The target is acetolactate synthase from Gammaproteobacteria.

Target sequence: MTQHTLTIQATSRPELLERVLRITRHRGFMVKQFSMAHSEDCQSVDIEVTVDSERPISALYHQLDKLWDVNGVTILEQQQKQQISA

Starting nanobody, numbered sequentially rather than by an antibody scheme: QLQLVESGGGLVQAGGSLRLSCTASGRTALAGWFRQGPGKEREFVALITWLGGSAYYADSVKGRFTISRDNAKNTLYLQMNSLKSEDTAVYYCAANGYYKHYSYEYDYWGKGTRVTVSS

Folding the sequences together gives this model.
């Protein structure tokens, strides 16, 4: 079991949360922590989800990144490990 | 494209405080601060989610530094308190653009602002 945290930036839609959670479970990831915040105009949402799985996090990342309403997905641990400038 | 400009660096005595600002030319998403001290590799300092719902810190700065953002001003802040000589570094702002980002690296980086902490 390896734990990962994903941050998801998306357009706010009523079904977005349910779709994110369904994809997460369908791909074999267990949700350990979940939070969501809307923008003031309620058109955008930040989602933070911490998951456990024996599967590579890239499997979940790519599925979430394909969603029409998702503007971006970030693997938090990888964003924290940048040590080499481009 | 998106430009990030840091400000607020300078010389400060140990125990002092500084507040860094990073102004973006447009909307950003995940954003954070990195630093590079003399003779060291660039290291993570802090990051904050787009809506400010979560902030994450390197262990070396927890309890002393606070990251925040003001999206109306497209500005990211780093409040640095209880500064130590080991905090001496060039501090870089980094951010992902509001549009989709597909790499594991930040899309945009500032040129840095120097912080020197004297004893």
């Amino acid at each position: 079991m390896t734990q990962h945290t994903l941050t998801i930036q998306a357009t706010s839609r009523p079904e977005l949360l349910e779709r994110v959670l369904r994809i997460t479970r369908h791909r074999g990831f267990m949700v350990k922590q979940f939070s969501m915040a809307h923008s003031e105009d309620c058109q955008s949402v930040d989602i933070e989800v911490t998951v456990d799985s024996e599967r590579p996090i890239s499997a979940l990342y790519h599925q979430l990144d394909k969603l029409w309403d998702v503007n971006g997905v970030t693997i938090l641990e990888q964003q924290q490990k940048q040590q080499i400038s481009a | 494209q998106l430009q990030l400009v840091e400000s607020g660096g300078g010389l400060v005595q140990a125990g002092g405080s500084l507040r860094l600002s990073c102004t973006a030319s447009g909307r950003t998403a995940l954003a954070g601060w990195f630093r590079q001290g003399p003779g060291k590799e660039r290291e993570f300092v802090a990051l904050i989610t787009w809506l400010g719902g979560s902030a994450y810190y390197a262990d070396s700065v927890k309890g002393r530094f606070t990251i925040s953002r003001d999206n109306a001003k497209n500005t990211l802040y780093l409040q640095m308190n209880s500064l130590k000589s080991e905090d001496t570094a060039v501090y870089y702002c980094a951010a992902n653009g509001y549009y989709k980002h597909y790499s594991y690296e930040y899309d945009y980086w500032g040129k840095g602002t120097r912080v020197t902490v004297s004893s």

Every structure and every effect on binding described here is a computational prediction, not a measurement.

The first design, the L30I variant, is predicted to be a stronger binder than the starting nanobody. With leucine the model cannot place the binder reliably, whereas I30 rests against T74 on a target strand. A β-branched hydrophobic side chain may simply fit this surface better. L30I becomes the running best.

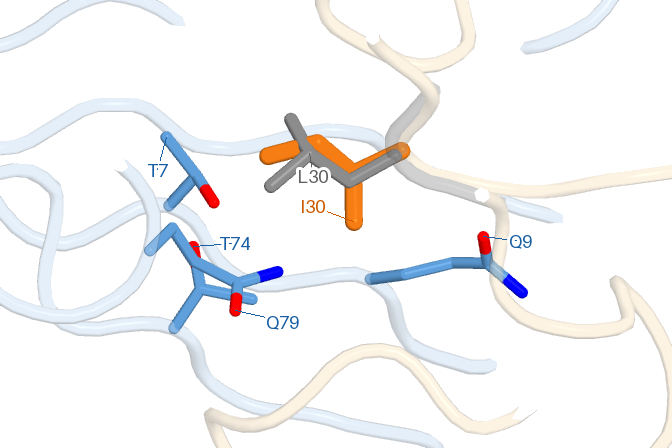
L30I beside target T7, Q9, T74 and Q79, with the old side chain gray, the new one orange and target residues blue. Throughout, dashed lines are the polar contacts of just the one model drawn; the text follows the consensus of the predictions, so the two can differ.

The binder with A29K/T49Q/Y98F should bind far less avidly than the running best. Beforehand, A29 grazes target Q9, T49 grazes target T7 and D46, and Y98 packs against and hydrogen-bonds to target Q9 and S44. Afterwards there is no convincing pose. The longer side chains may crowd the interface, or the tyrosine hydroxyl may be missed, but we cannot separate these effects. None is kept.

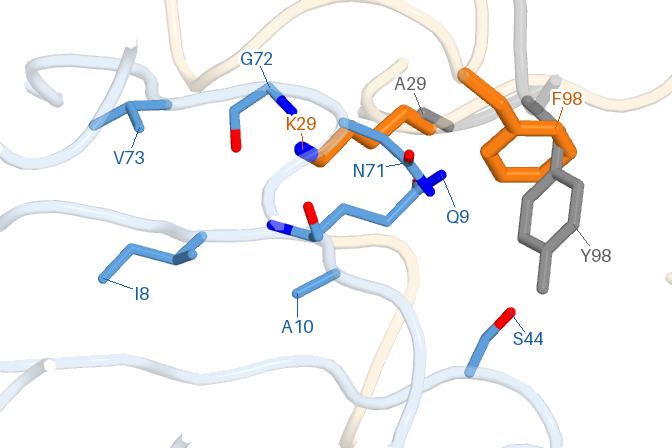
Y98F and A29K laid onto the earlier design's pose, near target Q9, S44 and N71.

T49L/G52I/Y99R/Y102Q, placed in the running best, shifts predicted binding favorably. L49 now packs against target T7, E48 and L76, and I52 covers target S35, M36, D46, I47 and E48, where glycine held nothing. Position 99 has no lasting contact either way, while Q102 gives up the tyrosine's hold on target Q9, N71, G72 and T74. Binder W50 also disengages, but Y98 gains a hydrogen bond to target D46 and E105 a backbone hydrogen bond to target Q79. The new aliphatic packing plausibly outweighs the losses, though no substitution is isolated. All four are carried forward.

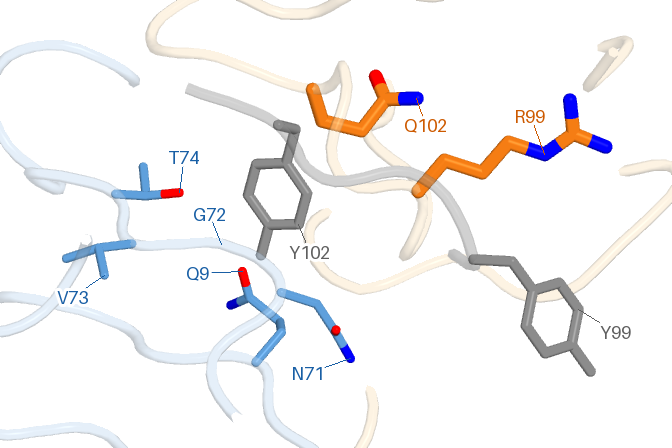
Y102Q and Y99R, with target Q9 and N71 through T74.

H101G seems to help binding in the model, and it is kept. Neither histidine nor glycine stays in touch with the target, and binder L49 even loses target L76, so the contacts do not explain the gain. Glycine might let the loop adopt an easier backbone conformation.

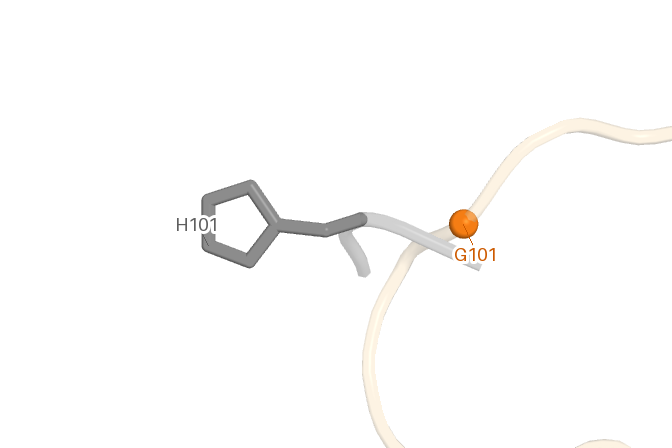
H101G, with no target residue near enough to draw.

For Y98R, the model expects binding to hold. The tyrosine packs against target Q9 and D46 and hydrogen-bonds to the latter; arginine replaces this with a salt bridge to D46. Binder I52 picks up target M36, while K100 loses its salt bridge to target D65. It looks like an even trade, and the running best keeps Y98.

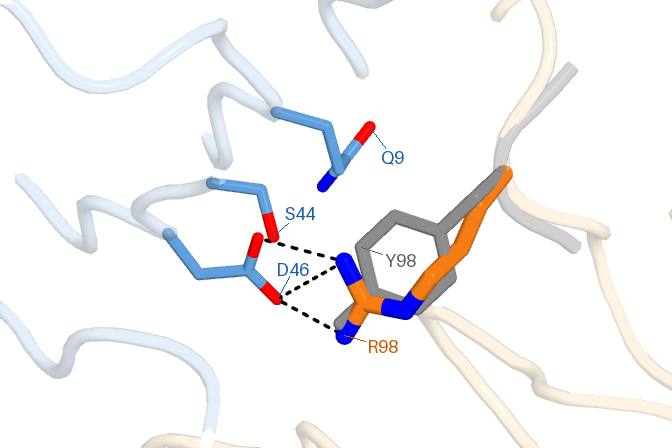
Y98R with target Q9, S44 and D46.

With L49K/Y56V/Y98N, predicted binding worsens sharply. In the running best, L49 lies against target T7 and E48, Y56 hydrogen-bonds to target E48 and leans on L76, and Y98 engages target Q9 and D46. The variant cannot be placed with confidence. Adding a charge at a packed site while shortening both tyrosines probably removes too much support, and the design is dropped.

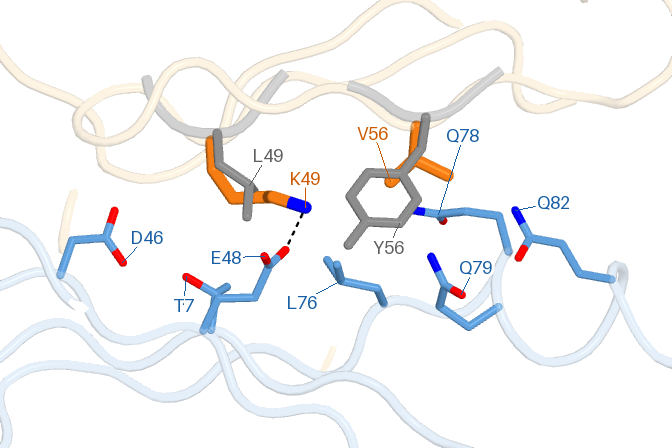
L49K and Y56V near target T7, D46, E48 and L76.

The I52Y variant is predicted to be a much weaker binder than the running best. Isoleucine sits across target S35, D46, I47 and E48, and this substitution alone leaves the complex without a reliable pose. The site seems to suit a compact aliphatic group and to lack room for a long, rigid ring. I52 stays.

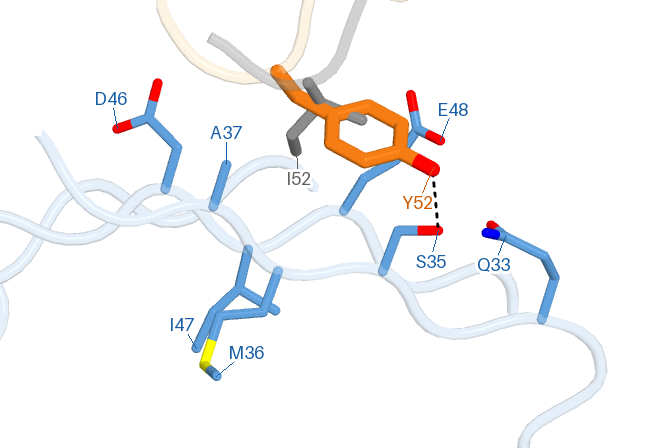
I52Y with target S35 through A37 and D46 through E48.

The binder with K100Y should bind about as avidly as the running best. Both side chains pack against target N71, but only lysine forms the salt bridge to target D65. As with Y98R, that bridge disappears at no evident net cost, which suggests it contributes little. The substitution is not adopted.

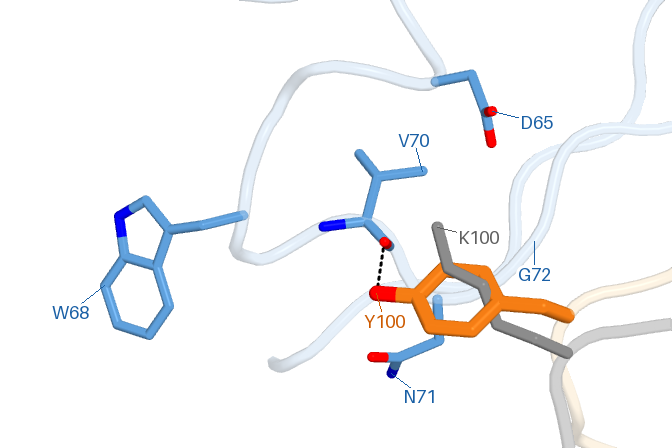
K100Y near target D65, W68 and N71.

Placing I30A in the running best shifts modelled binding unfavorably. Isoleucine spans target T7 and T74, whereas alanine only brushes target Q79. Binder Y98 stops packing against target D46 and E105 loses its backbone bond to Q79, although S103 gains a backbone pairing with target I75. A lone methyl is probably too short to cover the two threonines, and I30 is retained.

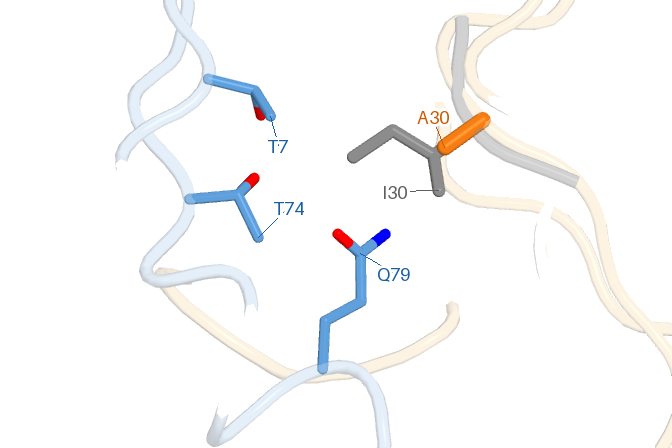
I30A with target T7, T74 and Q79.

I52T appears to hurt predicted binding badly. The isoleucine's broad contact with the target strands shrinks to a glancing touch on A37, and binder Y98, K100 and E105 lose interactions with target D46, D65 and Q79, respectively. Threonine is also β-branched, so branching alone is apparently insufficient: the site seems to need nonpolar bulk too. The running best is unchanged.

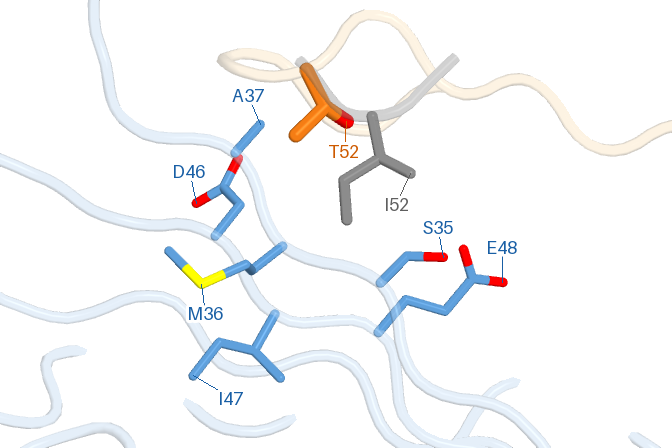
I52T with target S35, M36, A37, D46, I47 and E48.

For L49N/I52H/E105Y/Y106S, the model expects binding to fall steeply. Polar groups replace both aliphatic side chains that meet target E48, while E105 and Y106, which engage target Q79 and Q82, change as well. No trustworthy pose remains. Given its sensitivity, position 52 could account for this, but any of the others may contribute. All are discarded.

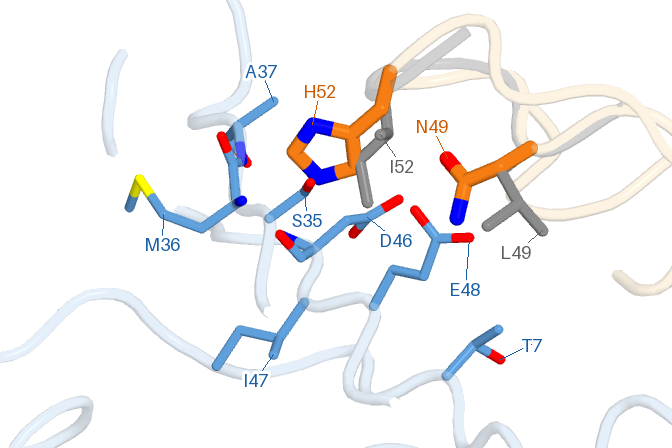
I52H and L49N laid onto the earlier design's pose, near target T7, S35, D46 and E48.

With R27K/I52F/Y56H/Y106I, computed binding worsens greatly. R27 only skims target S39 and S44, but I52 covers the target strands, Y56 links target E48 and L76, and Y106 holds target Q79 and Q82. The model finds no dependable arrangement for the variant, which is set aside. This fits the idea that position 52 rejects rings, without isolating it.

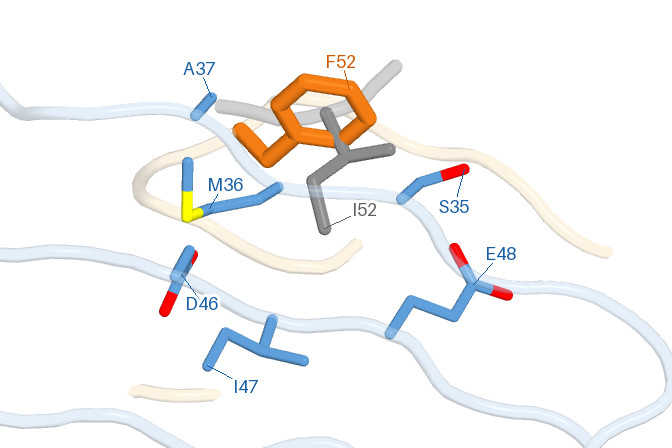
I52F with target S35 through A37 and D46 through E48.

The I30T variant is modelled as a weaker binder than the running best. Packing against target T7 and T74 gives way to light contact with T7 and Q79, and binder E105 loses its backbone bond to Q79. New hydrogen bonds from binder K100 and S103 to the backbone of target L67 and I75 do not compensate. Taken with leucine and alanine, this suggests that position 30 needs isoleucine's shape and hydrophobic volume together, and I30 remains.

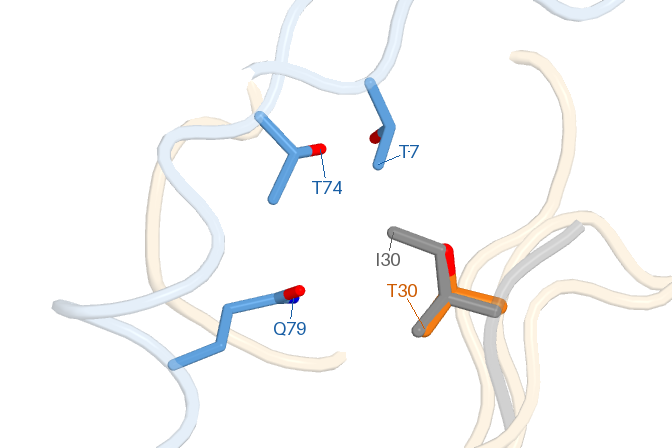
I30T with target T7, T74 and Q79.

The binder with S54K should bind less avidly than the running best. Serine hydrogen-bonds to target E48; lysine packs against it and forms a salt bridge. Binder K100 meanwhile swaps its bridge to target D65 for a hydrogen bond to the backbone of target L67. These contacts do not readily explain the loss, though ordering and desolvating a lysine may cost more than the ion pair returns. S54 is kept.

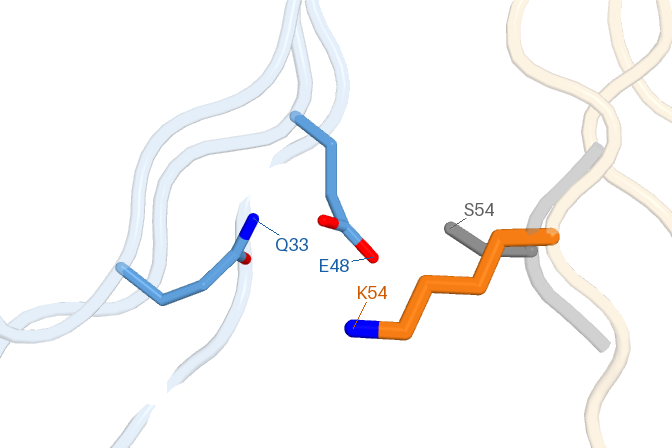
S54K with target Q33 and E48.

Y56S, introduced into the running best, causes a large unfavorable shift in predicted binding. Tyrosine offers a hydrogen bond to target E48 and a packing surface to L76, while serine makes only faint contact with target Q80. Binder K100 again moves from target D65 to L67. Serine keeps a hydroxyl, but presumably lacks the reach and surface the ring supplies. Y56 stays.

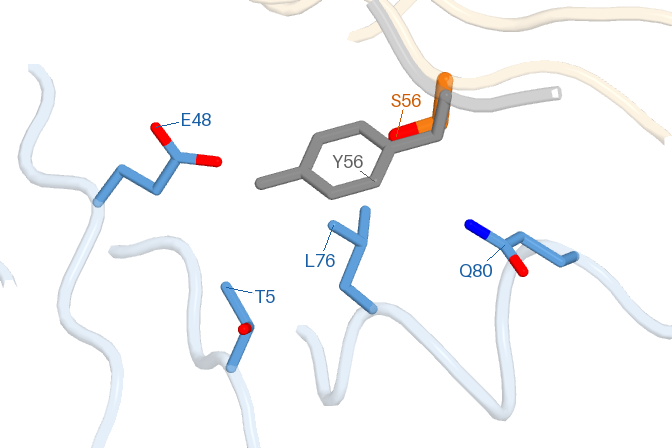
Y56S with target T5, E48, L76 and Q80.

With Y98R/S103A/Y106H, predicted binding improves. R98 trades the tyrosine's contacts for a salt bridge to target D46. A103 still packs against target Y61 and now pairs its backbone with target I75. H106 preserves the tyrosine's packing against target Q79 and Q82 and its backbone bond to Q82, and adds hydrogen bonds to Q79. Binder F34, R42 and I52 also gain packing against target Q80, Q82 and M36, respectively. Since Y98R alone is neutral, the benefit probably comes from the other substitutions or from the combination. All three are adopted.

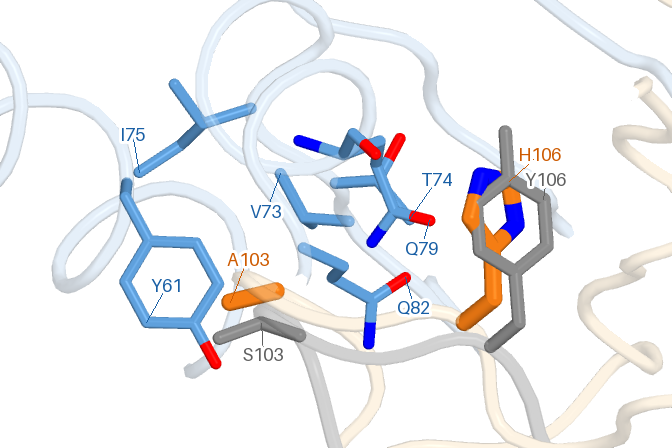
S103A and Y106H near target Y61, I75, Q79 and Q82.

The best design overall is therefore L30I/T49L/G52I/Y98R/Y99R/H101G/Y102Q/S103A/Y106H. It is predicted to bind far better than the starting nanobody, with moderate confidence in the modelled interface.

Its sequence is: QLQLVESGGGLVQAGGSLRLSCTASGRTAIAGWFRQGPGKEREFVALILWLIGSAYYADSVKGRFTISRDNAKNTLYLQMNSLKSEDTAVYYCAANGRRKGQAYEHDYWGKGTRVTVSS

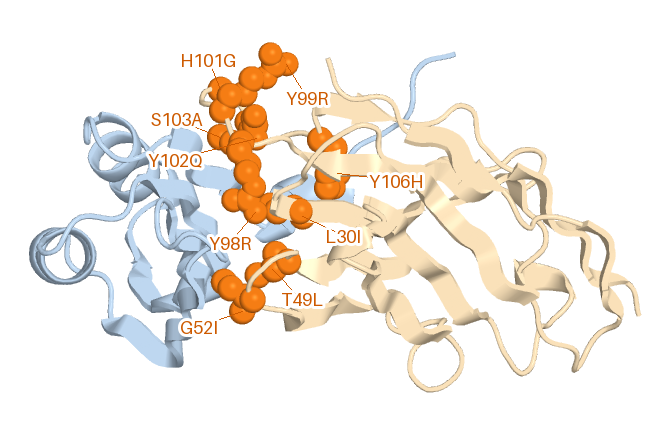
The whole final complex, with the target pale blue, the binder pale orange and side chains that differ from the start as orange spheres.

Against this target, the predictions favor aliphatic side chains of the proper size laid across its strands, even though much of that surface is polar. Binder I52 covers the target patch around S35 and I47, I30 covers target T7 and T74, and L49, never tested alone, meets target T7 and E48. For the acidic target E48, they favor neutral hydrogen-bonding partners in binder S54 and Y56, with the tyrosine also resting on target L76.

In the binder's long loop, they favor glycine at 101 and accept tyrosine or arginine at 98, opposite target D46, and lysine or tyrosine at 100. Binder A103 and H106, favored together with R98, belong to a stretch that runs along target I75 to Q82 and makes backbone hydrogen bonds there. The predictions argue against an aromatic or small polar residue at binder position 52, a smaller or more polar one at 30, removing the ring at 56, and putting lysine at 54 merely because a target glutamate lies nearby.